The binder covers a largely helical face of the YlxP-like protein from Persephonella hydrogeniphila, where polar side chains mix with nonpolar patches and adjoining loops. It is an antibody Fv with a heavy chain (HC) and a light chain (LC), each numbered sequentially. All structures and outcomes here are computed predictions, assessed at the interface, rather than measurements.

Target sequence: MIIGSIIFDFHIPYSNSLKEKRMVVRSVKEKLKSKFNVSVSEVGNQDLWQSAQIAVVTVAPDQKQVEKVMQNVINFVEANFPELHINIYKELI

Starting design: VH: EVQLQQSGAELVKPGSSVKISCKTSGDTFTDYQMNWVKQSHGKSLEWIGNIYPKYGVTRYNQKFKGKATLTVDKSSSTAYIQLNSLTSEDSAVYYCARRGDDDDEYTVLYFAYWGQGTTLTVSS VL: DIVMTQSPASLSASVGDTVTITCRASEFISDFLTWYQQKQGGSPQLLVYAASNLADAVPSRFSGSGSGTQFSLKINRLQPEDFGTYYCQHFMNGLWAFGGGTKLEIK

The predicted pose of the binder on its target:
Amino acid sequence: MIIGSIIFDFHIPYSNSLKEKRMVVRSVKEKLKSKFNVSVSEVGNQDLWQSAQIAVVTVAPDQKQVEKVMQNVINFVEANFPELHINIYKELI
Amino acid sequence: EVQLQQSGAELVKPGSSVKISCKTSGDTFTDYQMNWVKQSHGKSLEWIGNIYPKYGVTRYNQKFKGKATLTVDKSSSTAYIQLNSLTSEDSAVYYCARRGDDDDEYTVLYFAYWGQGTTLTVSS
Amino acid sequence: DIVMTQSPASLSASVGDTVTITCRASEFISDFLTWYQQKQGGSPQLLVYAASNLADAVPSRFSGSGSGTQFSLKINRLQPEDFGTYYCQHFMNGLWAFGGGTKLEIK
């Protein structure tokens, strides 16, 4: 059993309120949960209006399968949220 | 069906600038990044960068920072690449290109729609 | 950065031949590899995605294979319309990278 963890640090340059930031965060979470077998949660910067930290976690029997899902998630986020500036941190557990 | 129509061939002098257009058919222009690709000597392809029309957000290949500037005109569904300080090494075919419409895990990995290409010749 | 090394750079073949074109990634990329075909005077067109999936309307004489760092495009029973240039491509972290291309010429 291998667990994959991704932390996305998002910068949302056009956001002018917590409400606007939360709409972006919700969209990211809902799209990821609809397309992938992952658990998704905002884990940092909850009070910042141009910044969000979102964790994505997946599990699979082996490292190759976990890494493929993790890379698919990253590609999907970058392609479907091109307006976001994104730093990505990955870990296998 | 999405169609990308580019402006015509350009013959320009070294040191000048040129602006190449790419017009998108349909209502999807603002929904997707427009990518630009350089093809030198009819062989090697290089990704130049892209622009997301909805917010004007750009990303550039480091090699082309300072050389290329990407812009859009949302009212005409047209993307532009401006190339500055032209030299003979900028002579190439320039393509606009876009991903497919589906938001599955594979469609984001490739360009499904390509313009016809714009030939740029920089000649002294 | 991931470097895509494509070989051969050019290849001469006859109609009816079988040819294989290769693409090597400098790092593990799983199956995130795309092949394009560019005919003389035309734009690149999607041929294979995710290493082995044929795009719509691509003849079954084309096949893609590979995983990890080594990838191949095989063309069986070459037809006149198959001559042109073939490119591999990889996408990662918002950036696209292309192989150097393989020009397939009629002998």

Initially, HC CDR-H1 and CDR-H2 cover the target loop around P82 and E83, CDR-H3 reaches target K35, N75, A79 and N80, and the LC follows the target helix from K68 to E78.

## HC R99N with LC F91Y/N93D

The predicted consequence of HC R99N with LC F91Y/N93D is greatly weakened binding. Originally, HC R99 hydrogen-bonds to target N80, LC F91 packs against target N75, and the LC N93 backbone bonds to target E78. The mutant has no reliable pose. An aspartate near E78 could be repelled, but no single mutation can be blamed.

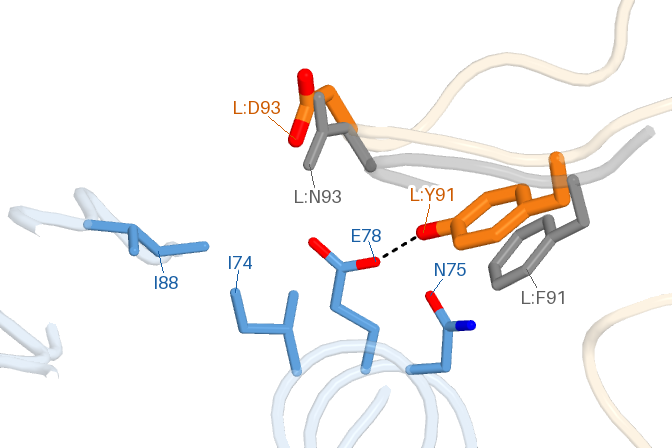
LC F91Y/N93D near target N75 and E78, with old side chains gray, new ones orange and target residues blue. Dashes in these pictures mark polar contacts in a single prediction; the text goes by what most predictions agree on, which may be fewer bonds.

## LC F32Y

LC F32Y is likely a large setback. The CDR-L1 phenylalanine rests on target Q71 and N72; with a hydroxyl added, the complex cannot be placed with confidence, so contacts offer no explanation.

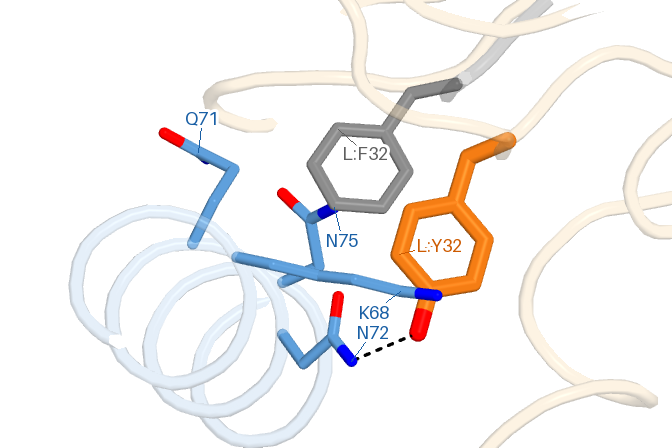
LC F32Y beside target K68, Q71, N72 and N75.

## HC Q33K/Y52H/Y55F

Variant HC Q33K/Y52H/Y55F is predicted to be strongly affinity-lowering. HC Q33 and Y52 pack against target P82, Y52 also meets target E83, and Y55 spans target Y14 and E83. Altering this whole cluster leaves no dependable pose, and the individual effects cannot be separated.

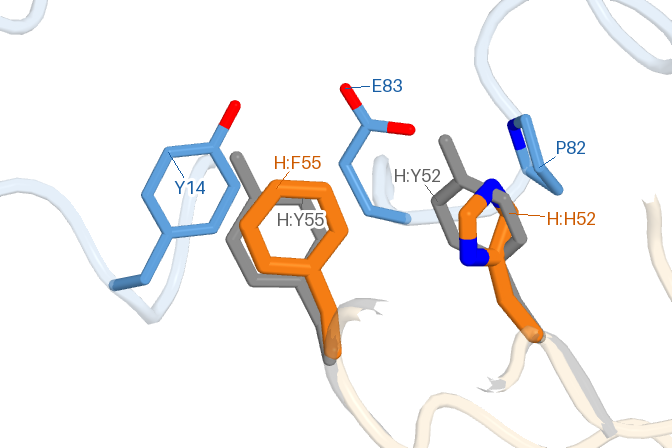
HC Y52H/Y55F laid onto the earlier design's pose, with target Y14, P82 and E83.

## HC Y52D/T58A/V108F

In the model, HC Y52D/T58A/V108F greatly weakens the interaction with the target. HC Y52 covers target P82 and E83, HC V108 sits on target A79, and HC T58 has no steady contact. The mutant's pose is uncertain; an acid beside E83 or crowding at A79 could each contribute.

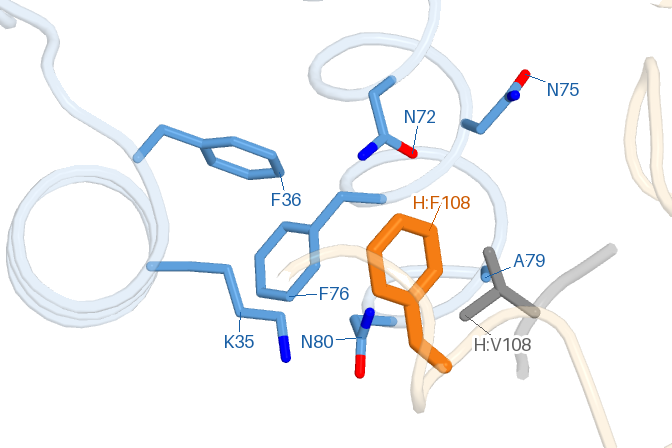
HC V108F with target residues including N75, F76 and A79.

## HC Y106N

HC Y106N strengthens predicted binding and becomes the running best. The CDR-H3 tyrosine only grazes target K68, and the asparagine only grazes target K35. Elsewhere, HC R99 gains a hydrogen bond to the backbone of target A79. The benefit may be indirect, with the smaller residue letting the loop settle differently.

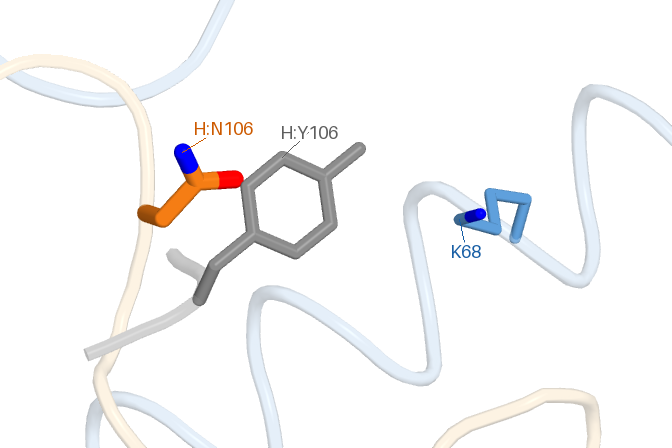
HC Y106N and target K68.

## HC L109N

HC L109N is likely a setback. Leucine packing on target N75 becomes a hydrogen bond, and the pose shifts. HC E105 and V108 reach target F36 and F76, respectively, and HC R59 forms a salt bridge with target E78. However, R59 releases the backbone of target L84, and HC R99 leaves target A79. The losses apparently outweigh the gains.

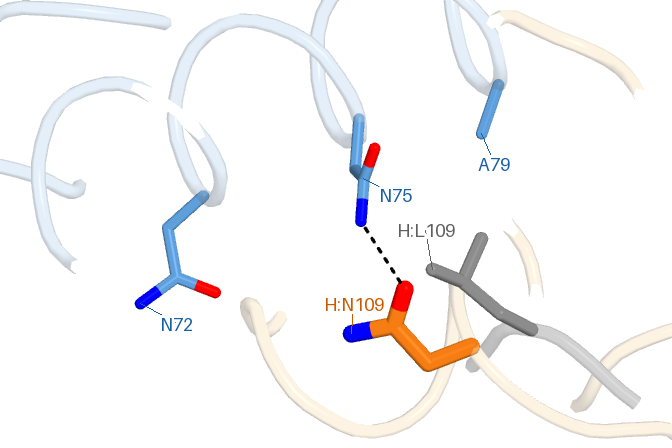
HC L109N near target N72, N75 and A79.

## HC R59M

Variant HC R59M is modelled as sharply affinity-lowering. The CDR-H2 arginine hydrogen-bonds to the backbone of target P82 and L84, whereas methionine, which has no side-chain donor, makes no lasting contact. HC R99 and D102 also lose bonds to target A79 and N80, despite new packing by HC D103 and V108. The arginine probably anchors more than its own corner of the site.

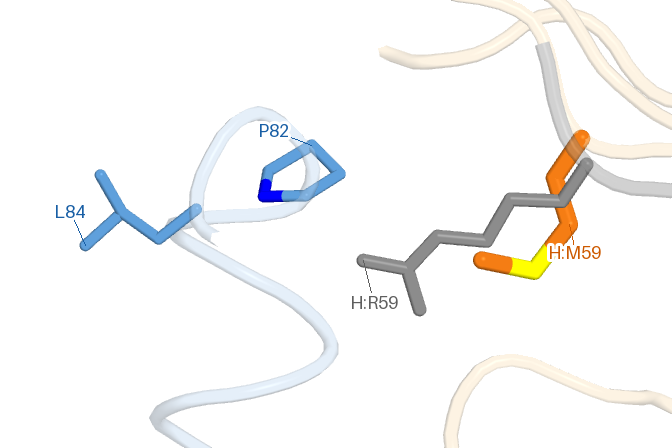
HC R59M beside target P82 and L84.

## HC Y55S with LC D31T/F32Y

The combination of HC Y55S and LC D31T/F32Y is expected to weaken the interaction. HC S55 keeps target E83 but loses target Y14, and LC T31 gives up the salt bridge to target K68. LC Y32 trades packing on target Q71 and N72 for a hydrogen bond to N72. Tyrosine can thus be accommodated in this background, although the mutant as a whole sheds both packing and charge pairing.

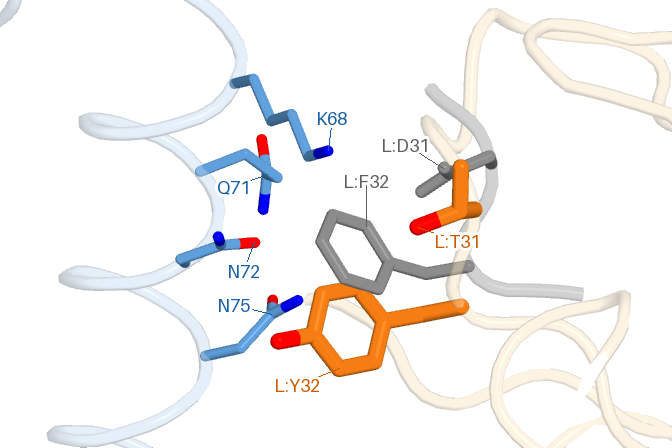
LC D31T/F32Y with target K68, Q71, N72 and N75.

## HC D103E

The computed consequence of HC D103E is weaker binding. The CDR-H3 aspartate bonds to target K35 through a backbone hydrogen bond, while glutamate scarcely reaches that lysine. LC F91 and M92 gain packing on target N75 and Q71 without making up the difference. Since the charge is unchanged, local geometry seems to matter here.

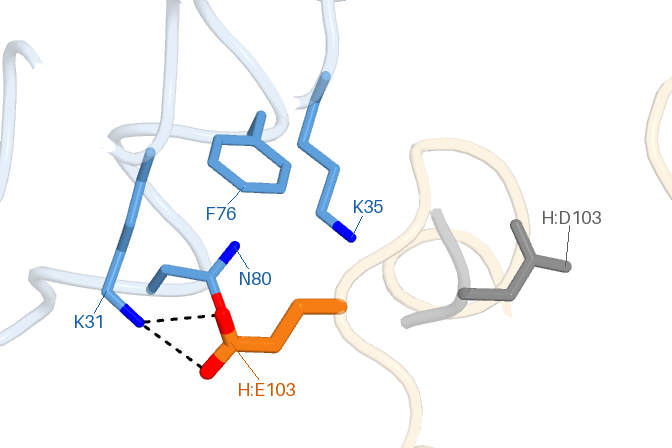
HC D103E with target K31, K35, F76 and N80, the old binder laid onto the new pose.

## LC F32M

LC F32M is likely a wash and is not carried forward. Ring packing on target Q71 and N72 gives way to faint contact with target N72 and N75. That packing appears dispensable, which makes its loss alone a poor explanation for the tyrosine results.

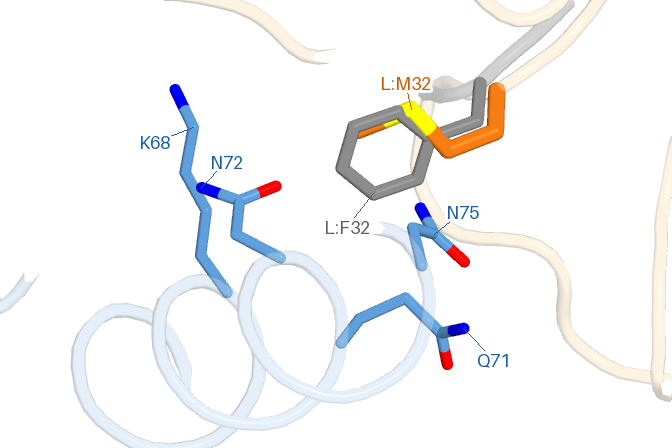
LC F32M near target K68, Q71, N72 and N75.

## HC Y52W

Variant HC Y52W is predicted to lower affinity greatly. Tryptophan packs against target P82 and E83 just as tyrosine does, but HC R59 loses its bond to the target L84 backbone. The larger ring may disturb the fit of the surrounding CDR-H2.

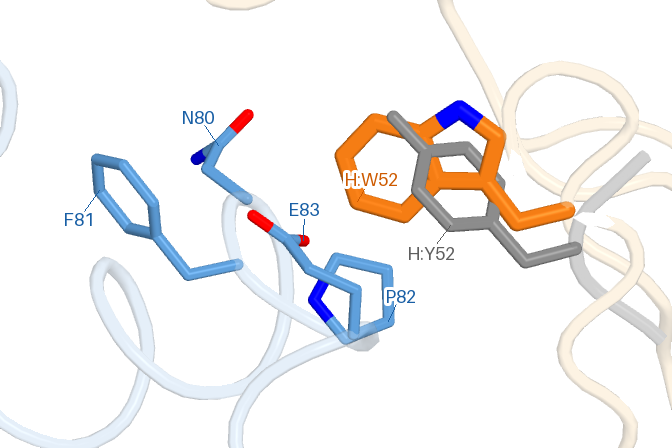
HC Y52W with target N80, F81, P82 and E83.

## HC Y52I

HC Y52I weakens the modelled interaction. Isoleucine retains target P82 but no longer reaches target E83. Together with the tryptophan result, this suggests that tyrosine has the size and flat shape that suit this loop.

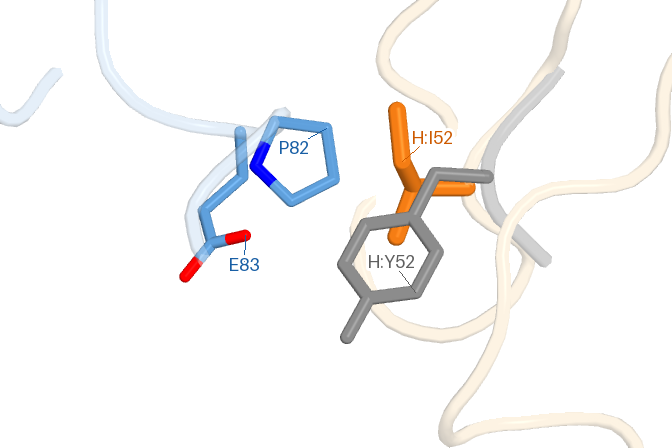
HC Y52I beside target P82 and E83.

## HC Q33F

For HC Q33F, the predicted consequence is much weaker binding. The CDR-H1 glutamine lies against target P82, and the phenylalanine mutant yields no trustworthy pose. Aromatic rings often pack well on proline, but there may be no room for one here.

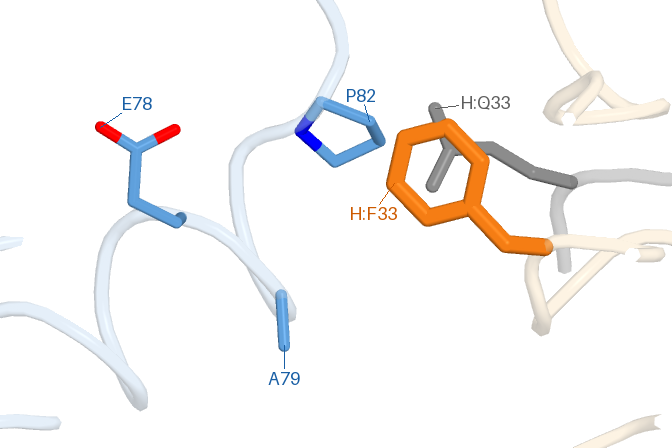
HC Q33F near target E78, A79 and P82.

## HC E105P/L109N with LC F91Y

HC E105P/L109N with LC F91Y is likely an improvement and becomes the running best. HC E105 only brushes target K35, whereas proline packs on target F36, a good nonpolar match. HC N109 again replaces packing on target N75 with a hydrogen bond. LC F91, which in the preceding design lies on target E78 and A79, becomes a tyrosine that packs on N75 and hydrogen-bonds to E78.

The pose shifts: HC D103 gains a salt bridge with target K35 and HC V108 packs on target N75 and F76, while HC R59 loses target L84 and HC R99 loses target A79. L109N alone incurs those same losses and fares worse, so its partners presumably compensate, though neither is tested alone.

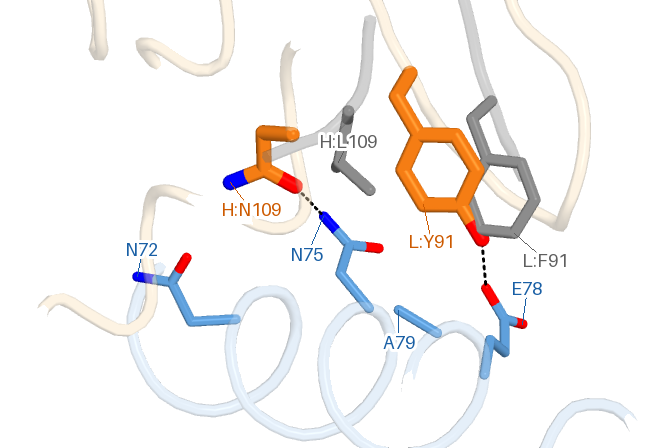
HC L109N and LC F91Y with target N72, N75, E78 and A79.

## HC M34I

Variant HC M34I is predicted to be affinity-enhancing and is kept. Neither residue at this CDR-H1 position makes steady contact with the target. HC R99 regains packing on target A79, and HC D102 now packs on target N80 and forms a backbone hydrogen bond with it. The bond from R99 to N80 and the salt bridge from HC D103 to target K35 disappear. Altered packing within the HC may reposition the loops, but the contacts do not settle the cause.

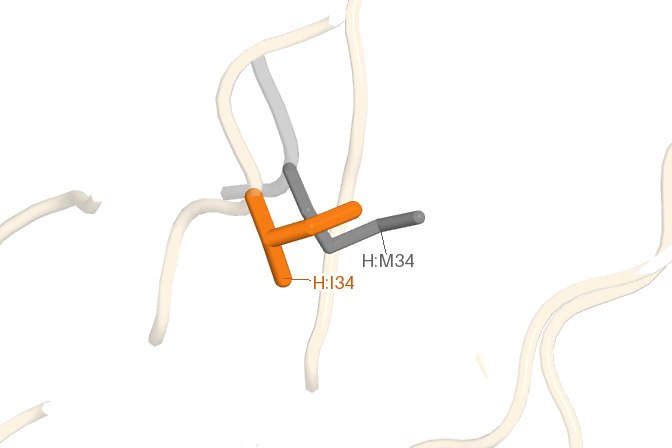
HC M34I, with no target residue close enough to be drawn.

## What the target wants

The best design carries HC M34I/E105P/Y106N/L109N and LC F91Y. Its interface is confidently modelled, and its predicted binding is far better than that of the starting design.

Final design: VH: EVQLQQSGAELVKPGSSVKISCKTSGDTFTDYQINWVKQSHGKSLEWIGNIYPKYGVTRYNQKFKGKATLTVDKSSSTAYIQLNSLTSEDSAVYYCARRGDDDDPNTVNYFAYWGQGTTLTVSS VL: DIVMTQSPASLSASVGDTVTITCRASEFISDFLTWYQQKQGGSPQLLVYAASNLADAVPSRFSGSGSGTQFSLKINRLQPEDFGTYYCQHYMNGLWAFGGGTKLEIK

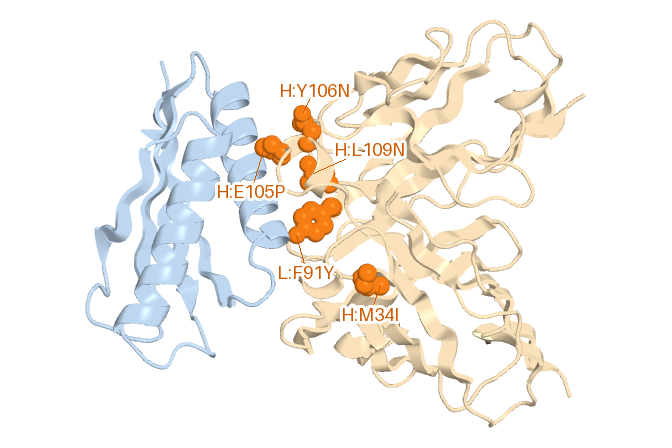
The final complex, with the target pale blue, the binder pale orange and side chains that differ from the start as orange spheres.

At the target's P82 loop, the predictions favor keeping HC Q33, a tyrosine at HC 52, and an arginine at HC 59 to donate hydrogen bonds to the backbone. HC Y55 and V57 complete the cover over target E83. Against target F36, F76 and A79, the preferred design offers compact nonpolar side chains, HC P105 and V108, with the short HC D103 at target K35 and HC D102 at target N80. Along the helix, HC N109 and LC Y91 supply hydrogen bonds to target N75 and E78, an arrangement favored only in combination with HC P105. LC D31 pairs with target K68, and LC 32 accepts phenylalanine or methionine. Away from close contact, asparagine at HC 106 and isoleucine at HC 34 are preferred.

The predictions disfavor phenylalanine at HC 33, tryptophan or isoleucine at HC 52, removing the donor at HC 59, lengthening HC D103 and adding a hydroxyl at LC 32. They also caution against counting on a new hydrogen bond when the accompanying shift in pose costs contacts elsewhere.